# Reading side-chain edits at a nanobody interface with TrbB

The target is TrbB, the type-F conjugative transfer system pilin assembly thiol-disulfide isomerase of Gammaproteobacteria.

Target sequence: MPFLRTLVLAFLIHATTAHAAMQNQYALVFFFESTCPYCHKTAPKITRLGERFQLPVYAFSVDGPGIPGFEVPIPVTPEIGKTFFPGQRKTVMPATFLMNVNSRKFSRLSIGDVPESTLAHSIQNALNDPRVQEALQ

Starting nanobody, numbered sequentially along the chain: QWQLVESGGGLVQAGGSLRLSCTASGFTLSNYVVGWYRQTAGNEREWVAFILYDGYTIYADSVKGRFTISRDNAKNTVYLQMNSLKPEDTAVYYCAAGNPRSNGLKRYWGQGTPVTVSS

Co-folded model of the target and the binder:
């Protein structure tokens, strides 16, 4: 019993150091339009999920202004828009992606406002799926 | 106390150059997305340039090719090099920083540095 407690503590210390470095390779990417009511509803879900999963959030404004919770958003240039929404003239906002910040590869998690639990399951499934992880390398 | 302080503004002739600085005190700027904004009298603040954590840069069309944003983490400072200045670049310039891990809860604005470009 004491031997198992010691191993668990040592494992947690090593796991937090190594997994913190590996967890930093992923981020949530959140696209919004400042006047979009569904974007305002989704924003607090993104904040909570970023904290829950310990993922940074890169928030992009398609029209430039911020919204509550994301008052200094990254502007969407034509190049950024073409990357995330290829061949689309109009996109439904909001949109959420999981991105590997090293490779810049990404997978779409949601389009539109979805229940927080649905988005949480999408994040968890993507992080646990070896096929998604391989595709994002 | 946590601050962003802009400097380097002033009066310059059209075609001239200025280098703006945005220095953080009380927090480490390398953990933040940093943007330059500008505001003319009676108008809303408009973004000018952004720099991400990995050094990726984004520019407004009106300044692309003339302005360069850069980061010096050792000096806890972000720069905006402004070349080929035009009268329409006249504005108060602000820097702002947003921490994605805080999701906008830890965001800072400077007090601004005025730039006047005379024709």
């Amino acid at each position: 019993m004491p031997f198992l407690r010691t191993l668990v503590l040592a494992f947690l210390i090593h796991a937090t150091t190594a997994h913190a470095a590996m967890q930093n390779q992923y981020a949530l990417v959140f696209f919004f339009e400042s006047t979009c009511p569904y974007c305002h509803k989704t924003a607090p879900k993104i904040t909570r999920l970023g904290e829950r999963f310990q993922l940074p959030v890169y928030a992009f404004s398609v029209d430039g202004p911020g919204i509550p919770g994301f008052e200094v958003p990254i502007p969407v240039t034509p190049e950024i828009g073409k990357t995330f929404f290829p061949g689309q003239r109009k996109t439904v906002m909001p949109a959420t992606f999981l991105m590997n910040v090293n490779s810049r590869k990404f997978s779409r998690l949601s389009i539109g406002d979805v229940p927080e639990s649905t988005l949480a399951h999408s994040i968890q499934n993507a992080l646990n799926d070896p096929r998604v992880q391989e595709a994002l390398q | 106390q946590w601050q962003l302080v802009e400097s380097g503004g002033g009066l310059v002739q059209a075609g001239g150059s200025l280098r703006l600085s945005c220095t953080a005190s009380g927090f480490t700027l390398s953990n933040y997305v940093v943007g330059w904004y500008r505001q003319t009298a009676g108008n809303e603040r408009e973004w000018v340039a952004f720099i991400l954590y990995d050094g990726y840069t984004i520019y407004a069309d009106s300044v692309k090719g003339r302005f360069t944003i850069s980061r010096d983490n050792a000096k806890n400072t972000v720069y905006l090099q402004m070349n080929s200045l035009k009268p329409e670049d006249t504005a108060v310039y602000y820097c702002a920083a947003g921490n994605p891990r805080s999701n906008g809860l830890k965001r800072y604005w400077g007090q601004g540095t005025p730039v006047t470009v005379s024709s």

Every structure here is a computed model, and every binding outcome is a prediction rather than a measurement.

## The CDR2 and CDR3 loops

The first step changes the binder's Gly104 to Ser, in CDR3, which renders it neither more nor less potent in predicted binding. The glycine only grazes the target's Gly69, and the serine finds no lasting partner, although the neighboring binder residue Leu105 now rests against target Phe70. A small side chain seems tolerable here without adding much. The starting design remains the running best.

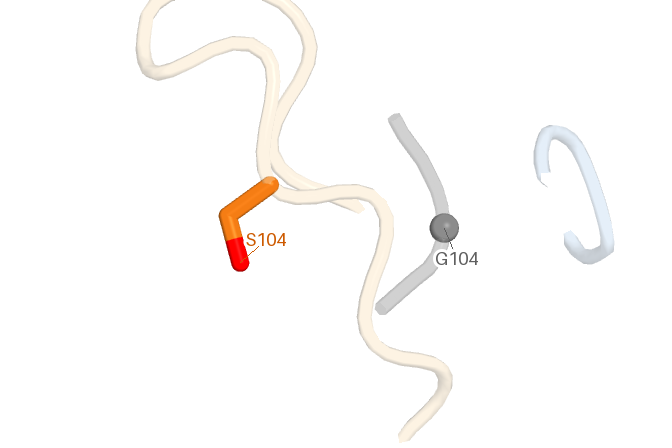
Binder Gly104 to Ser, with the old residue in gray and the new in orange; target residues, blue in close-ups, are too distant to be drawn here. These views use one predicted model apiece and draw its polar contacts as dashes; the text goes by what most predictions agree on, which may be fewer bonds.

When introduced together into CDR2, Tyr56 to Arg and Ile58 to Glu impair predicted binding. In the running best, Tyr56 lies against the target's Arg104 and Ile58 against its Ile80, whereas the variant cannot be placed reliably. Arginine facing arginine may be repelled, and glutamate is a poor partner for a hydrocarbon side chain, so either edit could be responsible. Neither is kept.

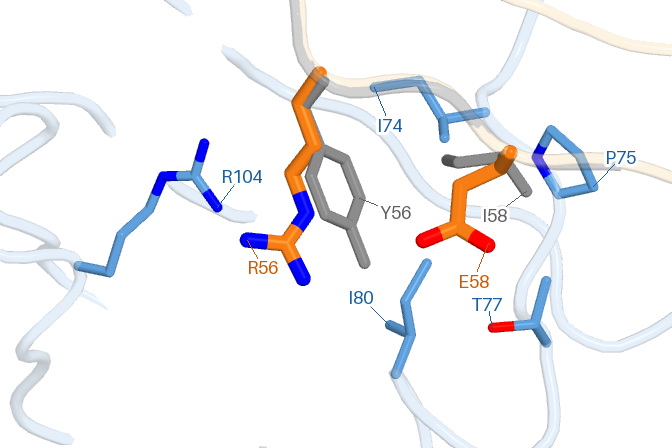
Binder Tyr56 to Arg and Ile58 to Glu, overlaid on the earlier pose near target Pro75, Thr77, Ile80 and Arg104.

Set against the running best, Tyr53 to Lys in CDR2 is predicted to be worse. The binder's tyrosine leans on the target's Tyr58, and with lysine the model settles on no dependable arrangement. One reading is that a flexible, charged side chain is ill suited to a place beside this aromatic ring. The edit is dropped.

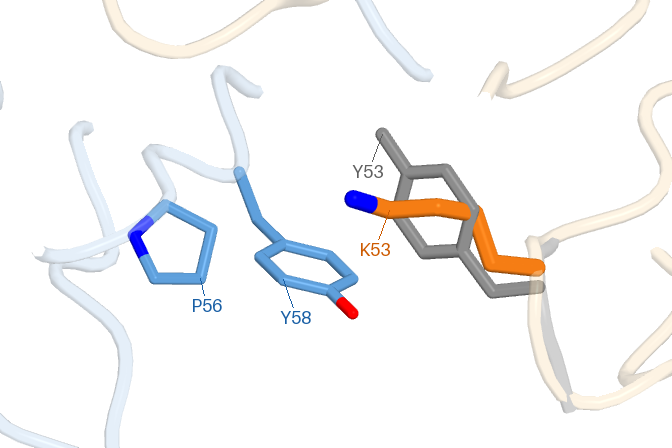
Binder Tyr53 to Lys, overlaid on the earlier pose beside target Pro56 and Tyr58.

Pairing Tyr56 to Asp in CDR2 with Asn103 to Gln in CDR3 appears to impair binding in the model. The original residues touch the target's Arg104 and Thr47, respectively. Aspartate might be expected to attract the arginine, but it gives up the reach and broad face of tyrosine, while glutamine pushes its amide one carbon farther out. The variant's position is uncertain and the two effects cannot be separated. Both edits are discarded.

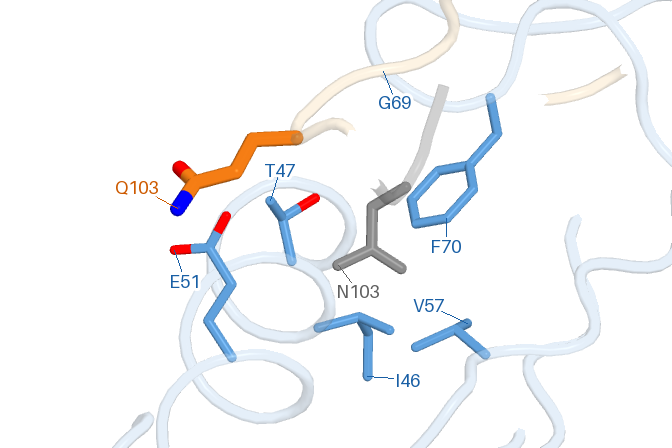
Binder Asn103 to Gln, overlaid on the earlier pose near target Thr47, Glu51, Val57 and Phe70.

With Gly104 to Asn in CDR3, predicted binding goes down. The glycine's faint touch on target Gly69 hardly explains this, and the variant has no trustworthy placement to inspect. Since serine is tolerated, glycine itself is not essential; perhaps the larger asparagine is harder for the loop to accommodate. The running best keeps its glycine.

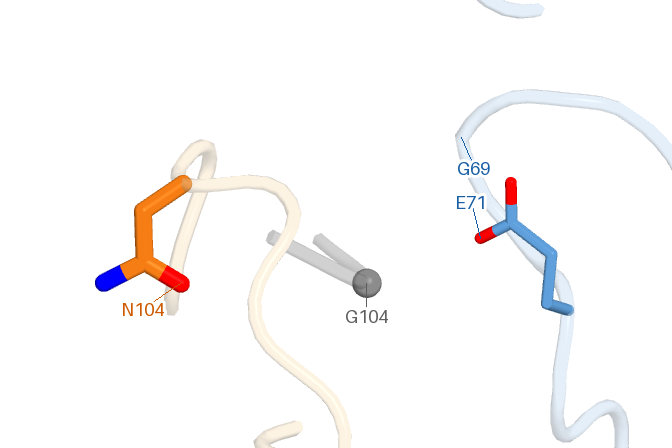
Binder Gly104 to Asn, overlaid on the earlier pose beside target Gly69 and Glu71.

Swapping Tyr56 to Asn in CDR2 and Pro100 to Gly in CDR3 is expected to leave a roughly equally good binder. Their respective contacts with target Arg104 and Val57 disappear, and as the binder shifts, its Ile58 leaves target Ile80 and its Arg101 leaves target Pro56. In return, binder Asn99 forms a hydrogen bond to the backbone of target Val72. The new arrangement may offset the losses, but without a clear gain the running best stands.

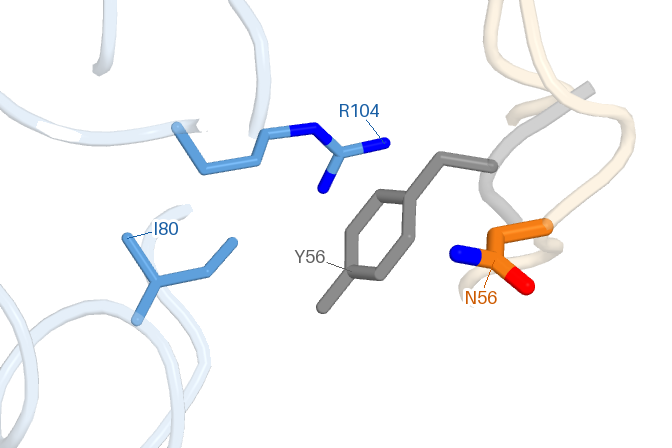
Binder Tyr56 to Asn, with target Ile80 and Arg104.

Two CDR2 edits, Asp54 to Glu and Ile58 to Lys, render the binder less potent in predicted binding. Beforehand, Asp54 makes a salt bridge with target Arg104 and Ile58 meets target Ile80; afterward, no reliable complex emerges. Glutamate keeps the charge but changes its reach, and lysine brings a charge to a nonpolar contact. Either could do the damage, and the pair is set aside.

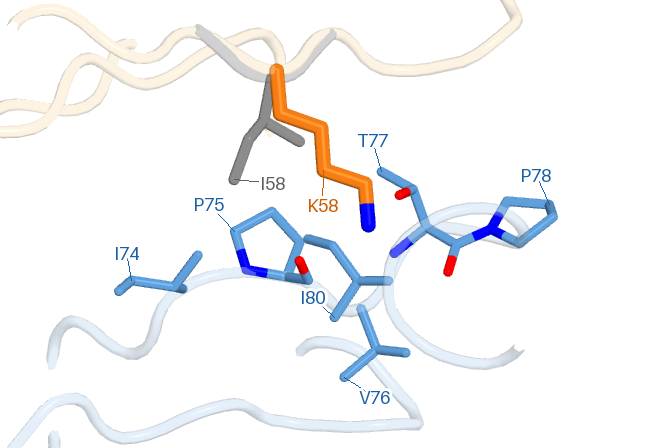
Binder Ile58 to Lys, overlaid on the earlier pose near target Ile74, Pro75, Thr77 and Ile80.

Introduced alone into CDR2, Ile58 to Val impairs modeled binding. Valine is just one carbon smaller than the isoleucine that reaches target Ile80, yet the variant's placement becomes uncertain. Shorter reach is at best a partial explanation, because the Asn56 and Gly100 variant loses that same contact at no net cost. The binder retains Ile58.

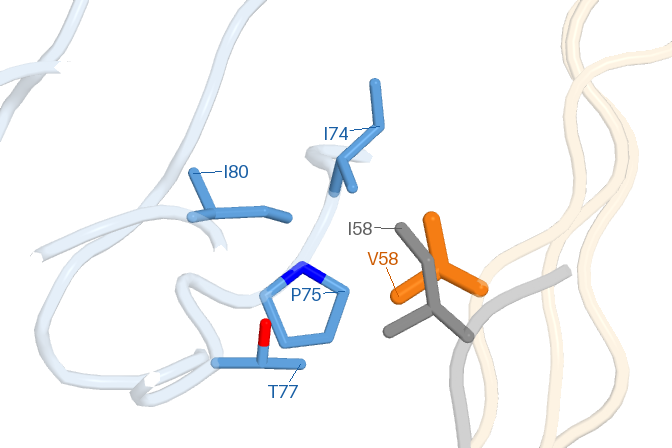
Binder Ile58 to Val, with target Ile74, Pro75, Thr77 and Ile80.

## CDR3 positions 102 and 98

Compared with the running best, Ser102 to Pro is predicted to be better. The serine has no consistent partner, while the proline nestles against the target's Gly50, Glu51, Gln54 and Leu55, where a helix gives way to a loop. Its ring offers a compact nonpolar surface and restricts the backbone, and both properties may help. The binder shifts, parting its Ile58 from target Ile80 and its Arg101 from target Pro56. This variant becomes the running best.

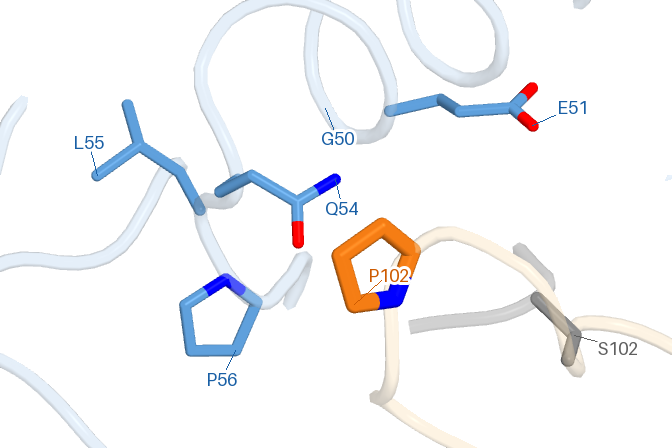
Binder Ser102 to Pro, shown in the new pose with target Gly50, Glu51, Gln54 and Leu55.

At the same position, Pro102 to Asp appears to impair binding in the model. Aspartate holds none of the proline's contacts, and although the binder moves and its Arg101 regains target Pro56, that does not make up the difference. Like serine, aspartate is polar and lacks the ring, and its charge may also be unwelcome near target Glu51. Pro102 stays.

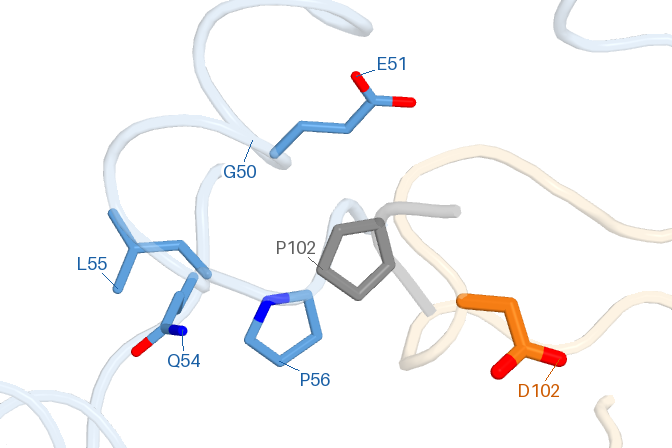
Binder Pro102 to Asp, with target Gly50, Glu51, Gln54 and Leu55.

What happens with Gly98 to Leu is that predicted binding falls sharply. The binder's glycine only brushes target Val72, and the leucine variant finds no convincing way to sit on the target. A residue with little contact need not have spare room around it: leucine may crowd the interface or distort the base of CDR3. The edit is not kept.

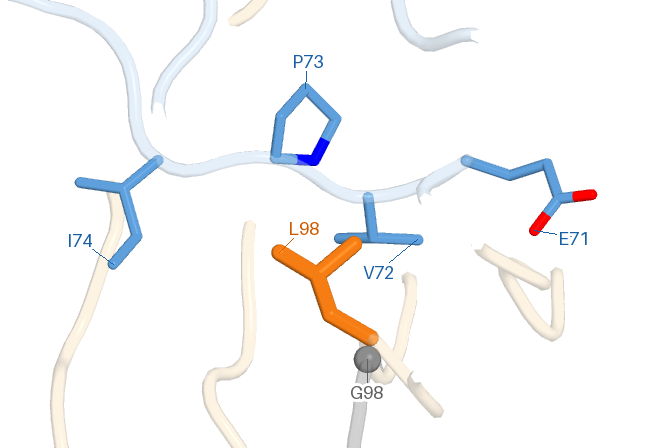
Binder Gly98 to Leu, overlaid on the earlier pose near target Glu71, Val72, Pro73 and Ile74.

## Around the target strand at Val57 and Tyr58

Swapping Tyr53 to Val in CDR2 and Arg107 to Gly in CDR3 is predicted to leave a stronger binder. Valine gives up the tyrosine's contact with target Tyr58, and where arginine pressed on target Glu71, glycine only skims Glu71 and Val72. These contacts do not explain the gain. The binder shifts, so trimming large side chains may let it settle more comfortably, but neither edit can be credited alone. Both join Pro102 in the running best.

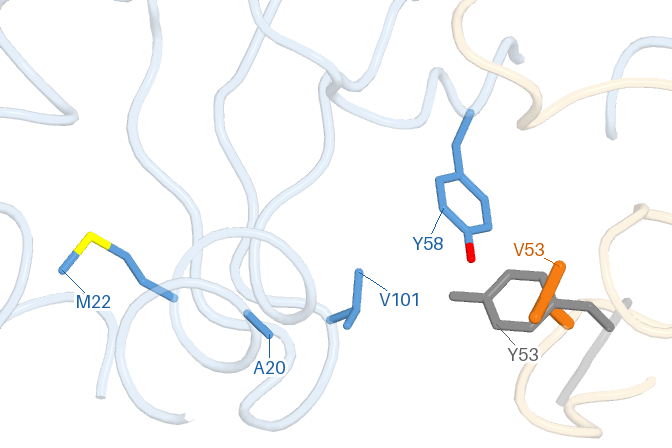
Binder Tyr53 to Val, with target Ala20, Met22, Tyr58 and Val101.

Together, Asp54 to Trp in CDR2 and Pro100 to Trp in CDR3 render the binder far more potent in predicted binding. Trp54 trades the salt bridge with target Arg104 for packing against Met99, Val101 and that same arginine. Pro100, which by now touches target Pro56 and Tyr58, gives way to a ring system spanning target Thr47, Gly50, Glu51, Val57 and Phe70, and the backbone of Trp100 hydrogen-bonds to that of Val57.

The binder also repositions, bringing its Val53 and Asn99 onto target Tyr58 and its Tyr56 onto target Ile80. The broad indole rings plausibly cover surface that the smaller residues cannot, though this step does not reveal the share of each. Both are carried into the running best.

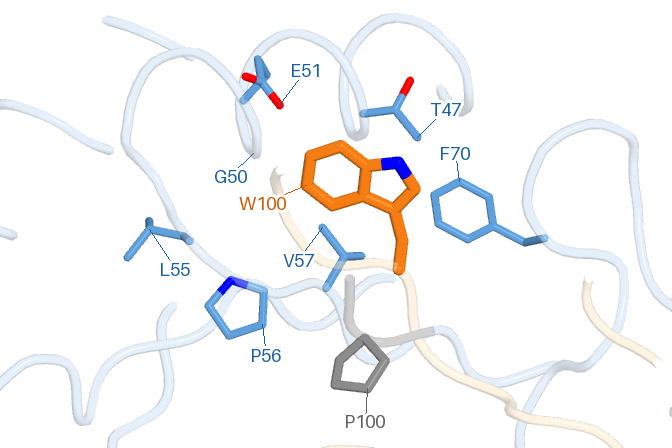
Binder Pro100 to Trp, with target Thr47, Gly50, Glu51, Val57 and Phe70.

When introduced into this binder, Phe50 to Trp in CDR2 and Trp100 to Leu in CDR3 severely impair predicted binding. Trp50 touches the same target stretch as the phenylalanine, Val72 through Pro75. Leu100 keeps the backbone hydrogen bond to target Val57 and meets Tyr58, but loses the target helix and Phe70, while binder Asn99 comes off Tyr58. The lost packing is a likely cause, although extra bulk at binder position 50 may also hurt. Neither edit is retained.

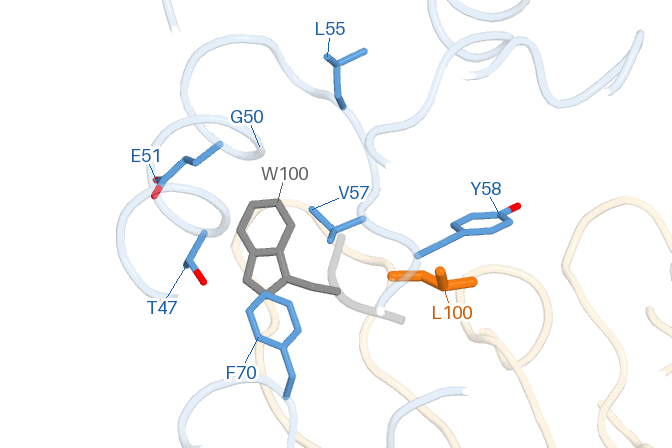
Binder Trp100 to Leu, with target Thr47, Glu51, Val57, Tyr58 and Phe70.

Against the running best, the CDR3 pair Asn99 to Asp and Pro102 to Ser is computed to be far worse. Position 99 lets go of target Tyr58, and position 102 of target Gln54 and Leu55. The binder's Tyr37, Tyr56 and Trp100 also lose target Val72, Ile80 and Thr47, respectively. Trp100 picks up target Pro56, and binder Gly107 gains a backbone hydrogen bond to target Glu71, but these evidently fall short. The result fits the earlier preference for proline, though the new charge may contribute too, and both edits are dropped.

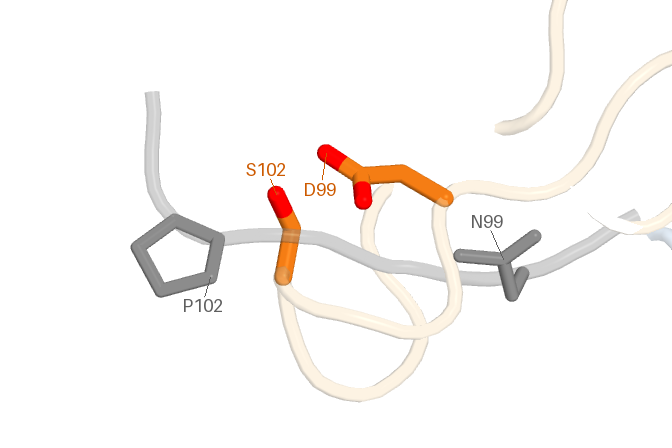
Binder Asn99 to Asp and Pro102 to Ser, shown in the new pose with no target residue near enough to be drawn.

## The target loop from Val72 to Pro75

Combining Val33 to Glu in CDR1 with Phe50 to Leu in CDR2 appears to impair modeled binding greatly. Val33 touches target Tyr58 and Ile74; glutamate keeps Tyr58 and adds a hydrogen bond to it, but loses Ile74. Leu50 has no lasting hold on the loop that phenylalanine covers. As the binder shifts, its Tyr37 and Ala96 leave target Val72 and its Trp100 leaves target Thr47. A new hydrogen bond seems poor compensation for so much nonpolar packing, and the running best is unchanged.

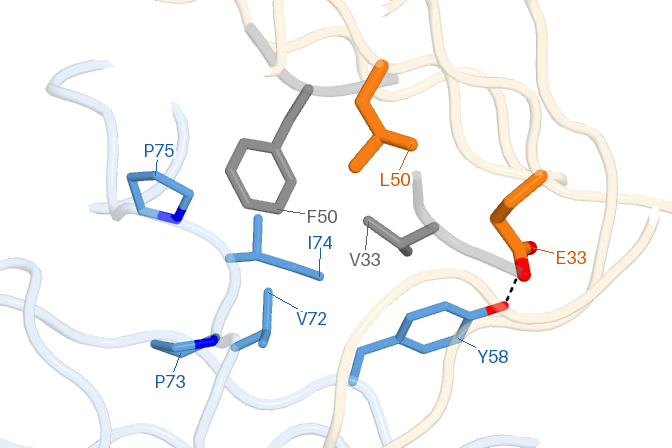
Binder Val33 to Glu and Phe50 to Leu, with target Tyr58 and Val72 through Pro75.

With Phe50 to Val alone, predicted binding goes down steeply. Of the target stretch from Val72 to Pro75, valine reaches only Pro75, and binder Tyr56 also slips off target Ile80. This step isolates position 50 and suggests that being hydrophobic is not enough: the breadth of the phenyl ring seems to matter. Phe50 is kept.

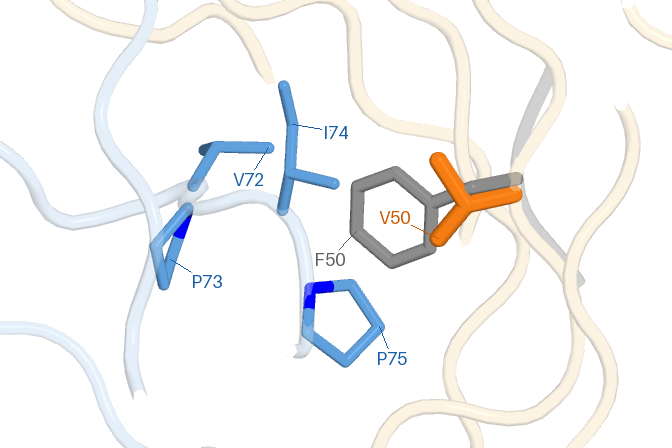
Binder Phe50 to Val, with target Val72, Pro73, Ile74 and Pro75.

## The interface as a whole

The best design overall carries Tyr53 to Val, Asp54 to Trp, Pro100 to Trp, Ser102 to Pro and Arg107 to Gly. It is predicted to bind far better than the starting nanobody, and its interface is modeled with confidence.

Final sequence: QWQLVESGGGLVQAGGSLRLSCTASGFTLSNYVVGWYRQTAGNEREWVAFILVWGYTIYADSVKGRFTISRDNAKNTVYLQMNSLKPEDTAVYYCAAGNWRPNGLKGYWGQGTPVTVSS

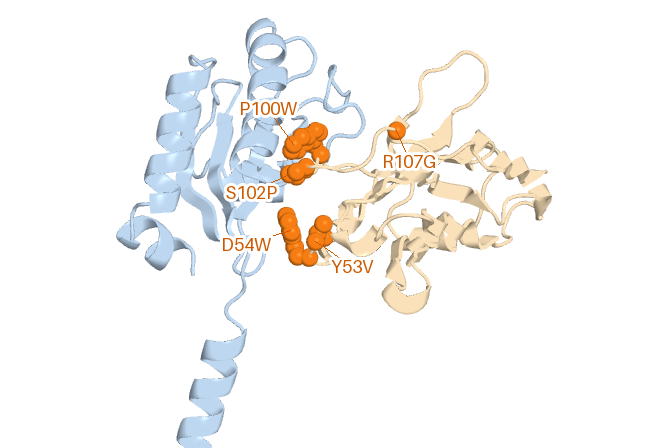
The whole final complex, with the target in pale blue, the binder in pale orange and the side chains that differ from the start as orange spheres.

For TrbB, the predictions favor broad, mostly nonpolar packing. The target loop from Val72 to Pro75 is best served by phenylalanine at binder position 50, surrounded by the binder's Val33, Tyr37, Trp47, Leu52, Ala96 and Trp109. The target helix around Thr47 to Glu51 and the nearby Val57 favor a large aromatic residue at binder position 100, with proline at 102 against target Gln54 and Leu55. In CDR2, the favored design sets tryptophan at 54 against target Met99, Val101 and Arg104, and isoleucine at 58 against target Thr77 and Ile80. Single edits support Phe50, Ile58 and Pro102, whereas the two tryptophans, like Val53 and Gly107, are supported only in combination.

The predictions argue against shrinking binder positions 50 or 58, replacing Pro102 with a small polar residue, or adding bulk at Gly98, and at binder position 104 they tolerate serine but not asparagine. Every variant that brings in a new charged side chain also fares worse, though often alongside a second edit. What they favor is rings and hydrophobic side chains that match the target's surface, with small residues left where CDR3 seems to need room.